User: Which surface of the target, a DUF1488 family protein from Paraburkholderia, does this minibinder cover?

Target sequence: MTAINLNLSTEISLSRDGGLVYFIAALPERSVQCAISREALEHHFWAPAGAGEAHLLKAYLAGRKRIAVRVERRLLRKEREPIVLDTGHFTA

Starting binder: SREEKVERARAAVGRAEEELAELERAPEVTEEGVDAVFERHAEAVREMRAGGATRESVERLLRLLARFRSHLRRNGVDDEAELDDAEEAIRAHL

Modelled complex:
Amino acid sequence: MTAINLNLSTEISLSRDGGLVYFIAALPERSVQCAISREALEHHFWAPAGAGEAHLLKAYLAGRKRIAVRVERRLLRKEREPIVLDTGHFTA
Amino acid sequence: SREEKVERARAAVGRAEEELAELERAPEVTEEGVDAVFERHAEAVREMRAGGATRESVERLLRLLARFRSHLRRNGVDDEAELDDAEEAIRAHL
Repeated sequence: MTAINLNLSTEISLSRDGGLVYFIAALPERSVQCAISREALEHHFWAPAGAGEAHLLKAYLAGRKRIAVRVERRLLRKEREPIVLDTGHFTA
Repeated sequence: SREEKVERARAAVGRAEEELAELERAPEVTEEGVDAVFERHAEAVREMRAGGATRESVERLLRLLARFRSHLRRNGVDDEAELDDAEEAIRAHL
């Protein structure tokens, strides 16, 4: 067992152009600013194409465990915030 | 061509079945294993959205999702919210 203990926020906000969804990953001693692209939520999770904010939030909340796995991986590699996940972080 | 799209969707469903079988054989259900099965289902849905859906492939993917849900339940893994989203996305192609 080597996983760090992450708790992803239950609220999101969108970038001005709607292309990124911002969230916070909480660790015991600090918070990490994160984002996931709209395209990742549409392609690797379950948001419909052209999803509005409510659908993006639903997909984010439903997929939080899998998103946390990706954030944890990046933090274990010592990557600096903001941790931004896009389609390349989910599959070949 | 339409036939190529159909074959890609069928292949994606086949990969989802292989990944689920690997999860079912594993000595423990890991977060990485669960993630892989969800990813294969998402790949299949992308091919269906691209025009490759057939009644057969959609129904097969739904049966795989039900099998996946059962395996997670037996192992105390609560991913019901994401499983529900996946089911809704797949059923959209019936």

Model: Binder helices 2 and 4 cover the target's His43, His44 and loop residue Trp46, plus a basic helical stretch bearing Lys58, Ala62, Lys65, Arg66 and Arg70. All structures and outcomes here are model predictions, untested by experiment. Each mutant alters the best binder so far, the template.

User: Binder Glu39 contacts target His44 and Arg66, Arg46 meets target His43, and Ala86 touches target Trp46. Real talk, is E39Q/R46L/A86L bad news for binding?

Model: Yes, predicted binding suffers badly. No reliable pose emerges; lost charge or added bulk could be responsible.

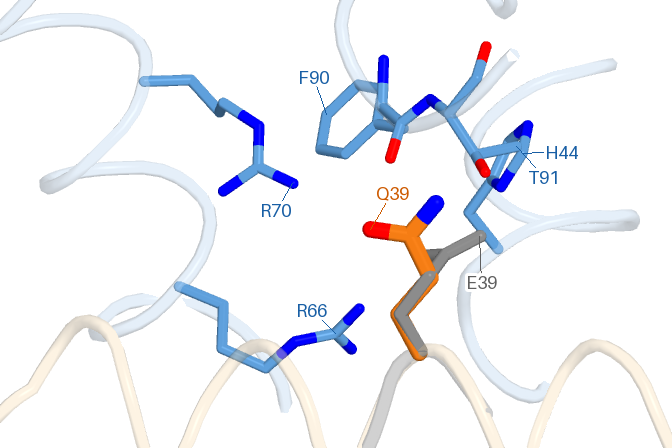
E39Q overlaid on the earlier pose near target His44 and Arg66, with the old side chain gray, the new orange and target residues blue. Only one of the repeated predictions is pictured each time, with dashes for its possible hydrogen bonds; the discussion ignores those that don't recur across predictions.

User: Binder Arg40, Ser57 and His93 make no lasting target contact. Does R40H/S57T/H93Q bind less well than the template?

Model: No, it is predicted to bind better and becomes the template. The replacements make no lasting contact either, but binder Glu39 gains a salt bridge to target Arg70, and Arg49 a hydrogen bond to the target's Trp46 backbone. Any benefit seems indirect.

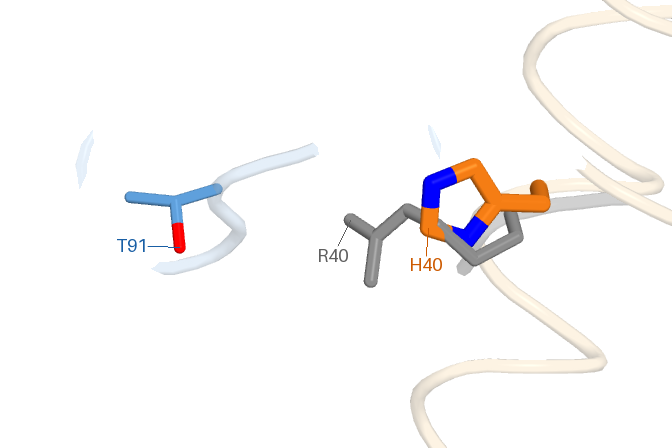
R40H near target Thr91.

User: Binder Phe38 rests against target Arg66, Glu39 pairs with target Arg66 and Arg70, and Asp78's backbone bonds to target Lys65. Tell me whether F38E/E39H/D78Q gains or loses affinity.

Model: It loses much of its predicted affinity, with no dependable pose. Removing both an aromatic contact and an acidic partner from target Arg66 may be too costly.

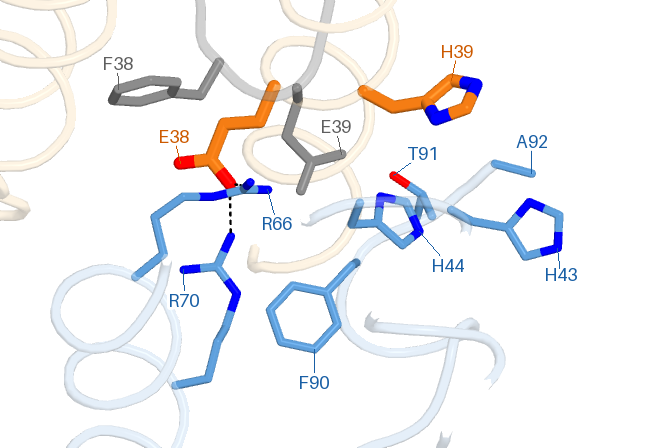
F38E and E39H near target His44, Arg66 and Arg70.

User: Binder His41 grazes target Trp46, His71 has no steady partner, and Asp79 salt-bridges target Lys65. Is H41M/H71F/D79Y bad news?

Model: No, it's neutral news in the model, and the template stays. Binder Tyr79 lies against target Lys65, so packing may replace the charge pair.

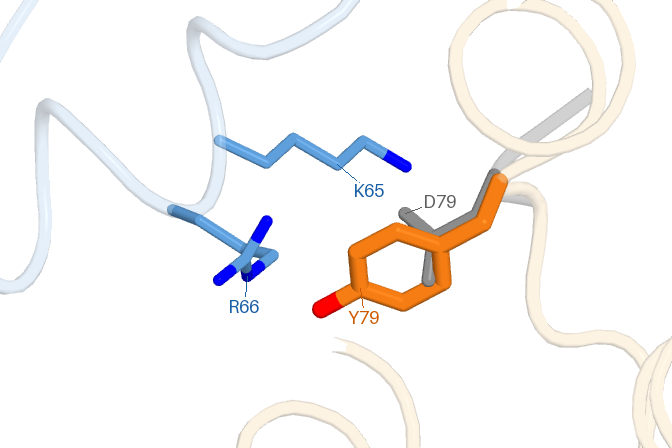
D79Y near target Lys65 and Arg66.

User: Binder Glu82 hydrogen-bonds to target Trp46 and salt-bridges target Arg66, which Phe38 also touches; Asp78 meets target Lys65. Does F38Q/D78Q/E82Q bind less well?

Model: Yes, far less well by prediction. Binder Gln38 and Gln82 still reach target Arg66, but the salt bridge and the bond to target Trp46 disappear, and Gln78 disengages. Any of these could contribute.

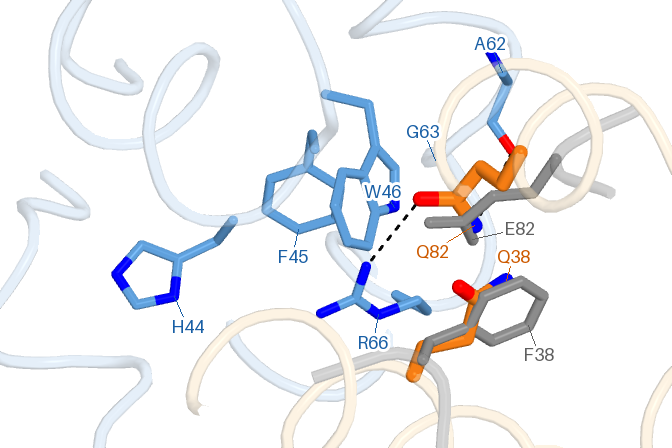
F38Q and E82Q near target Trp46 and Arg66.

User: Take binder Glu82 alone, between target Trp46 and Arg66. Does E82L gain or lose affinity?

Model: Predicted affinity falls sharply. Leucine still sits against target Trp46 and Ala62 but cannot hydrogen-bond, suggesting this site needs polar interactions as well as packing.

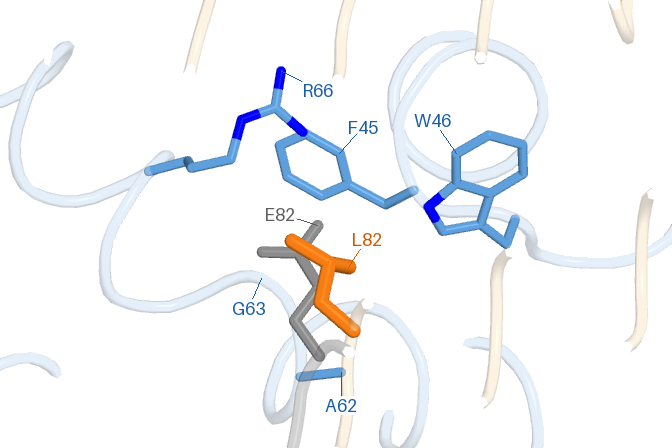
E82L near target Trp46, Ala62 and Arg66.

User: Binder Arg49 bonds to the backbone of target Trp46 and Ala47, Asp78 meets target Lys65, and Glu82 links target Trp46 and Arg66. Real talk, is R49G/D78Y/E82H bad news?

Model: No, computed binding is about level, so the template stands. Binder Gly49 loses contact and Tyr78 only brushes target Lys65, but His82 hydrogen-bonds to both target Trp46 and Arg66. Those bonds may matter more here than negative charge.

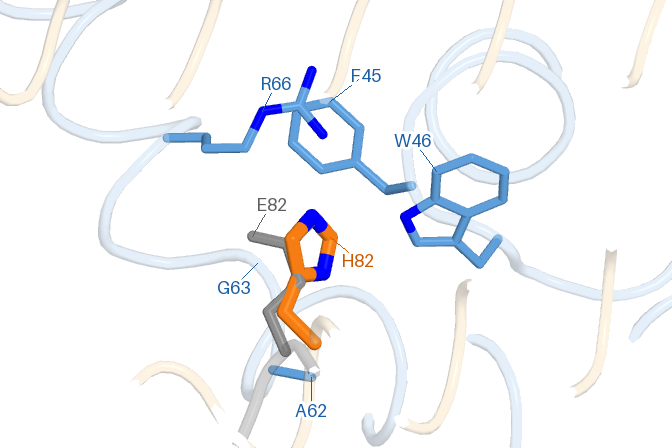
E82H near target Phe45, Trp46 and Arg66.

User: Binder Arg49 holds that target loop by its backbone. Does R49M bind less well?

Model: Yes, much less well in the model. Methionine cannot supply those hydrogen bonds and makes no steady contact. Yet glycine also loses them in the previous mutant; the contacts don't settle why the outcomes differ.

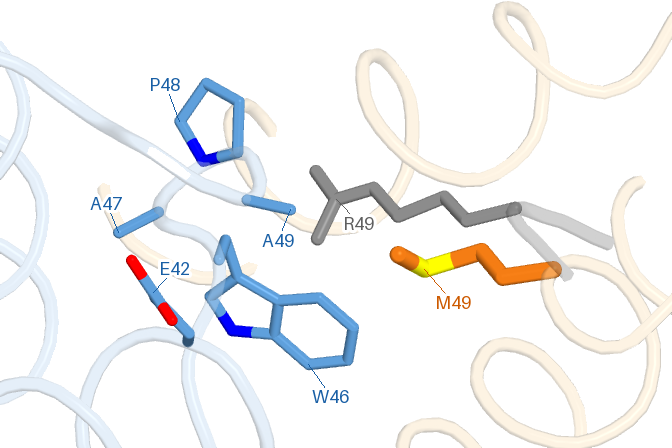
R49M near target Glu42, Trp46 and Ala47.

User: Binder Asp35 salt-bridges target Arg66 and Arg70, while Met48 and Thr54 lack steady partners. Tell me whether D35E/M48L/T54S gains or loses affinity.

Model: Neither; predicted affinity is essentially unchanged, as is the template. Binder Glu35 pairs with target Arg70 and Arg73, so this arginine cluster seems to accept either acid.

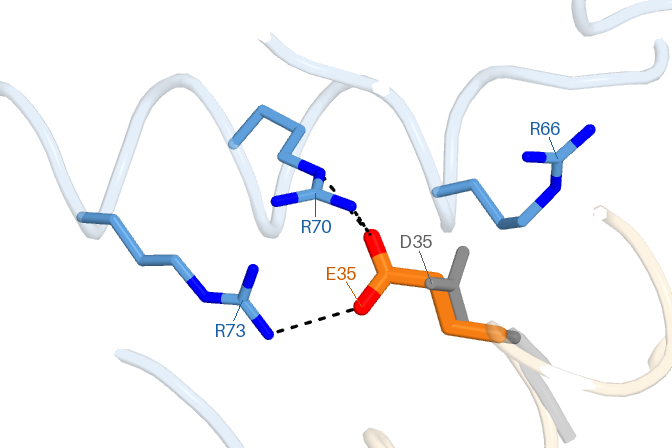
D35E near target Arg66, Arg70 and Arg73.

User: Binder Ala86 and Ala89 sit against target Trp46, and Glu88 pairs with target Lys58. Is A86M/E88A/A89V bad news?

Model: Yes, modelled binding suffers greatly, leaving no trustworthy pose. Larger side chains may crowd the tryptophan, though a salt bridge is removed too.

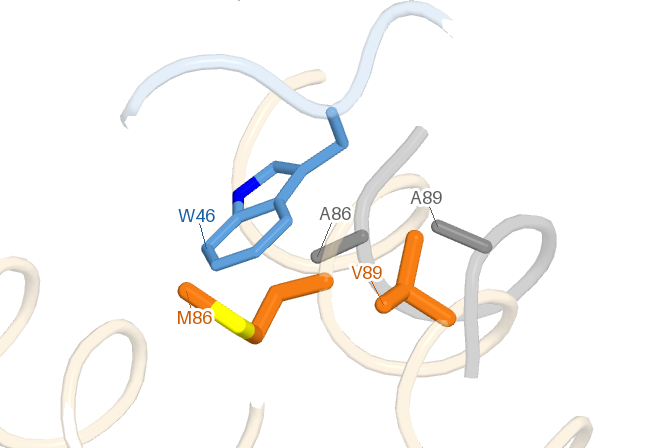
A86M and A89V near target Trp46.

User: Binder Glu31 skims target Val69, Phe38 contacts target Arg66, and Glu88 pairs with target Lys58. Does E31I/F38L/E88F bind less well?

Model: Yes, weaker binding is predicted. Binder Ile31 settles against target Val69 and Leu38 still meets target Arg66, but Phe88 finds no partner. The added packing apparently cannot offset losing the ring at 38 and the acid at 88.

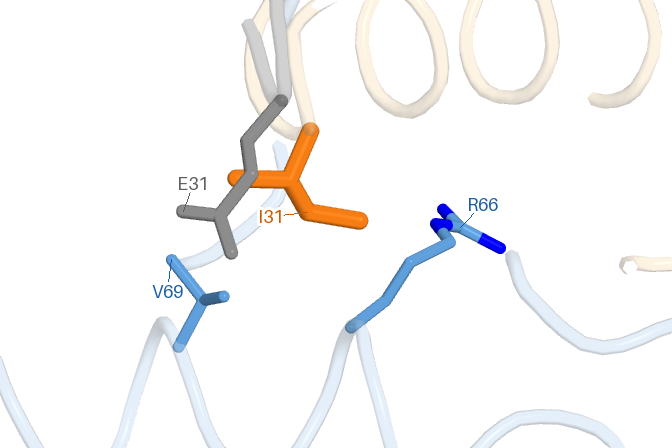
E31I near target Arg66 and Val69.

User: Binder His41 grazes target Trp46, while Glu82 and Glu88 pair with target Arg66 and Lys58. Does H41Y/E82R/E88K gain or lose affinity?

Model: It shows a large predicted loss and no credible pose. Both charge reversals face positive target residues, so repulsion is a likely cause.

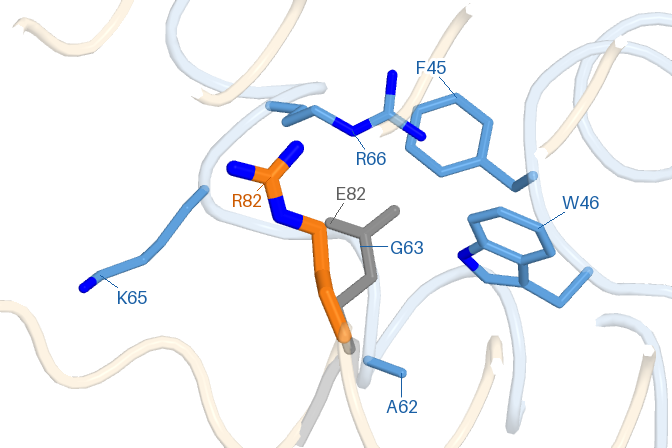
E82R overlaid on the earlier pose near target Trp46 and Arg66.

User: Binder Glu32 brushes target Arg73, Asp79 pairs with target Lys65, and Ala86 touches target Trp46. Real talk, is E32A/D79H/A86I bad news?

Model: Yes, predicted binding drops steeply. Binder His79 and Ile86 keep their neighbors, while Ala42 loses target His44. Since an earlier mutant tolerates tyrosine at 79, bulk at 86 is a reasonable suspect.

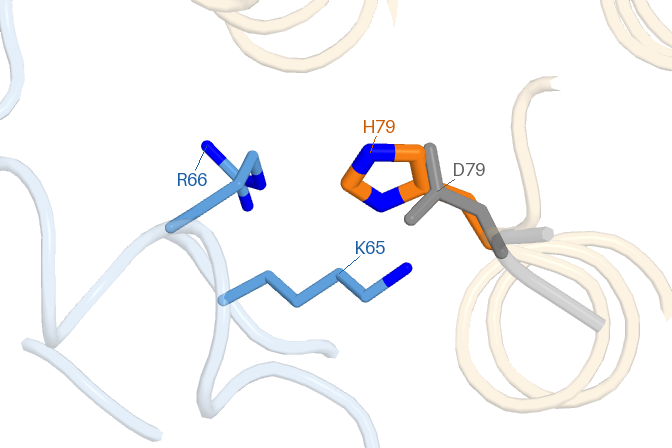
D79H near target Lys65 and Arg66.

User: Binder Phe38 lies against target Arg66. Does F38L alone bind less well?

Model: Yes, less well by prediction. Leucine keeps that contact, but the binder's salt bridges from Glu39 to target Arg70 and Asp79 to target Lys65 vanish. A flat ring probably supports the arginine better.

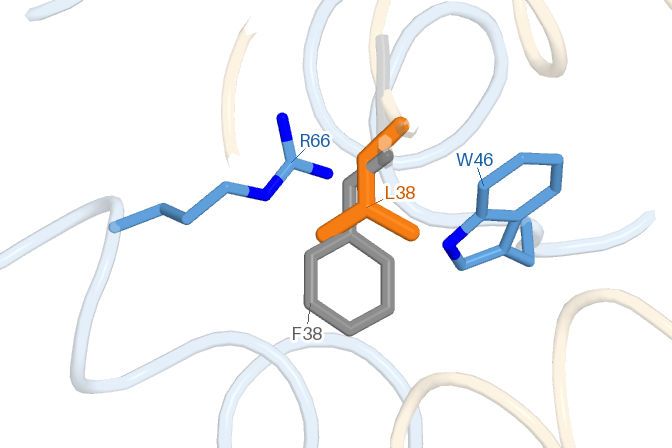
F38L near target Trp46 and Arg66.

User: Binder Asp85 touches target Trp46 and Ala62 and salt-bridges target Lys58. Tell me whether D85N gains or loses affinity.

Model: It gains predicted affinity, so D85N joins the template. Asparagine still meets target Trp46 and Lys58, trading the salt bridge for a hydrogen bond to the lysine's backbone. Its amide can donate that bond, unlike a carboxylate, which may explain the gain.

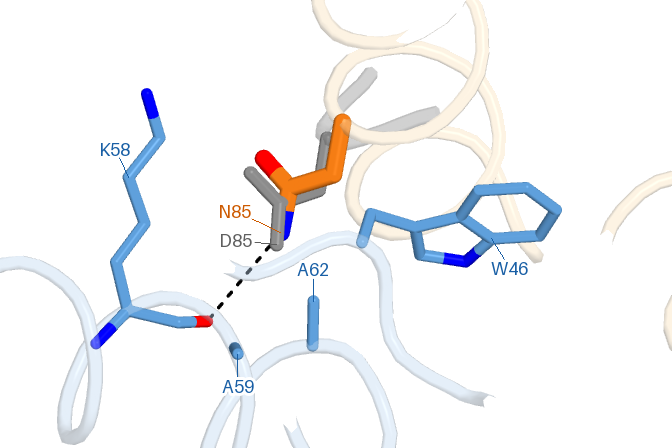
D85N near target Trp46, Lys58 and Ala62.

User: Binder Asp35 pairs with target Arg66 and Arg70. Is D35Q bad news?

Model: Yes, computed binding suffers. Glutamine touches target Arg66 but forms no salt bridges. Since the similarly sized glutamate is tolerated, charge appears to be what matters.

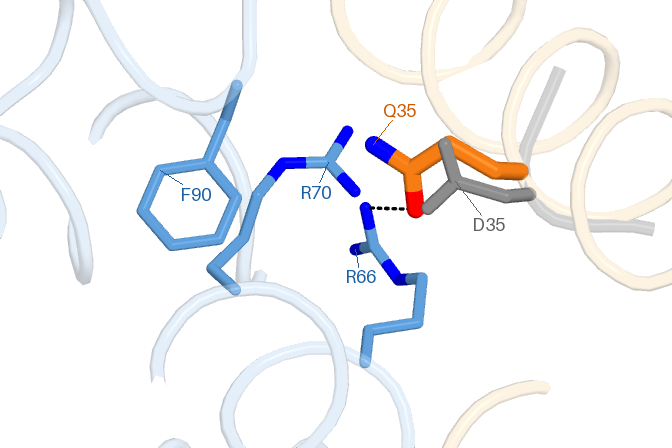
D35Q near target Arg66 and Arg70.

User: Binder Glu39 and Glu82 both pair with target Arg66, and Ala86 touches target Trp46. Does E39K/E82A/A86L bind less well?

Model: Yes, far less well in the model, with no convincing pose. Target Arg66 loses these acids and may repel the lysine, while leucine may crowd the tryptophan.

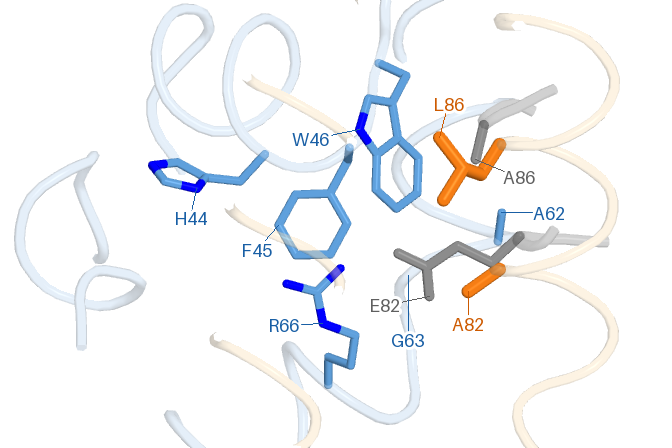
E82A and A86L near target Trp46 and Arg66.

User: Binder Arg46 leans on target His43 and bonds to its backbone. Does R46N gain or lose affinity?

Model: Neither; predicted affinity holds about steady, and the template keeps arginine. Asparagine preserves both interactions, suggesting that a hydrogen-bond donor suffices without the charge.

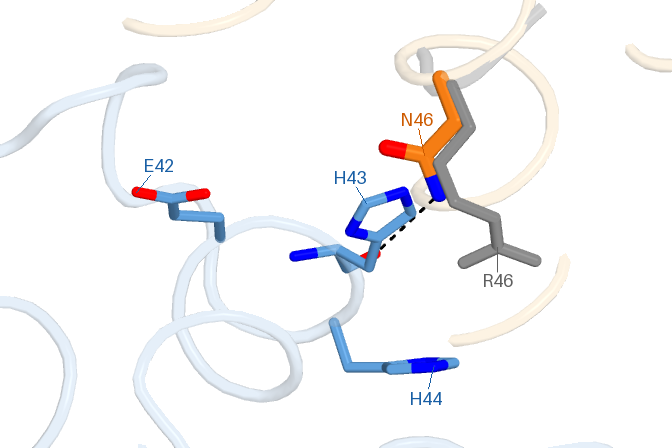
R46N near target Glu42, His43 and His44.

User: Binder Phe38 contacts target Arg66, while Ala42 and Ala86 flank target Trp46. Real talk, is F38Y/A42W/A86W bad news?

Model: Yes, predicted binding suffers heavily. Binder Tyr38 and Trp86 keep their partners, and Trp42 bonds to target His43 and His44, but Glu39 loses that His44 contact. The large rings may displace better interactions.

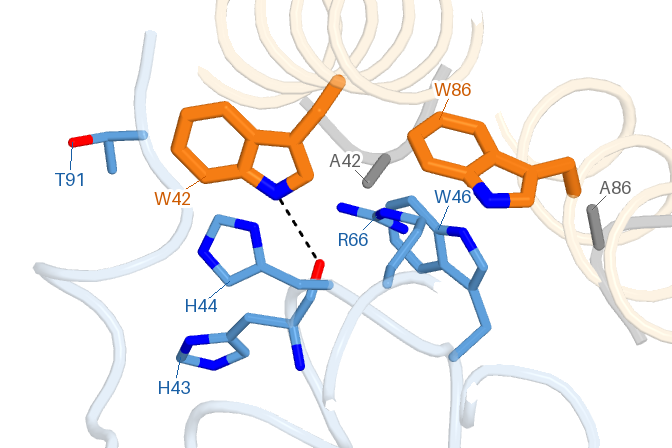
A42W and A86W near target His43, His44 and Trp46.

User: Which design comes out best overall?

Model: The one carrying R40H/S57T/H93Q/D85N, predicted to bind far better than the start, with a confidently modelled interface.

Final binder: SREEKVERARAAVGRAEEELAELERAPEVTEEGVDAVFEHHAEAVREMRAGGATRETVERLLRLLARFRSHLRRNGVDDEAELDNAEEAIRAQL

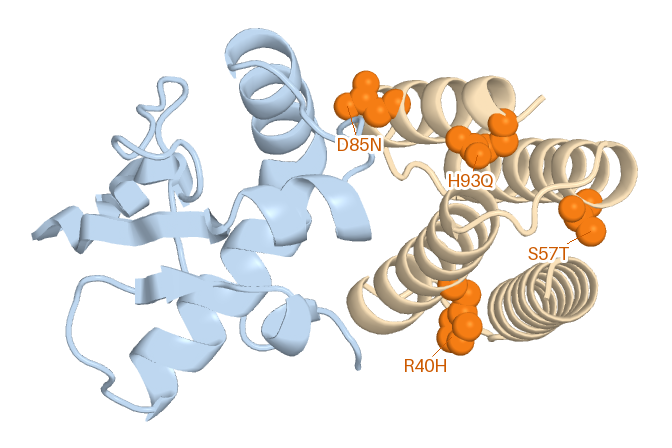
The final complex, with the target pale blue, the binder pale orange and side chains differing from the start as orange spheres.

User: What does this target want from a binder?

Model: The predictions favor a binder built around the target's Trp46 and Arg66. At binder position 82, they favor a side chain that engages both through polar bonds: glutamate, or perhaps histidine. Facing the target's arginines, they favor an acid at 35, phenylalanine at 38 and probably glutamate at 39, though 39 is never changed alone.

The target's backbone offers further anchors, suited by binder Asn85, Arg49 and a donor at 46. Around the target's tryptophan, binder Val45 and the alanines at 42, 86 and 89 supply close packing. Every mutant enlarging those alanines fares much worse, although always with other substitutions.

The predictions argue against bulk there, leucine at 38 or 82, methionine at 49, and positive charges facing the target's basic stretch.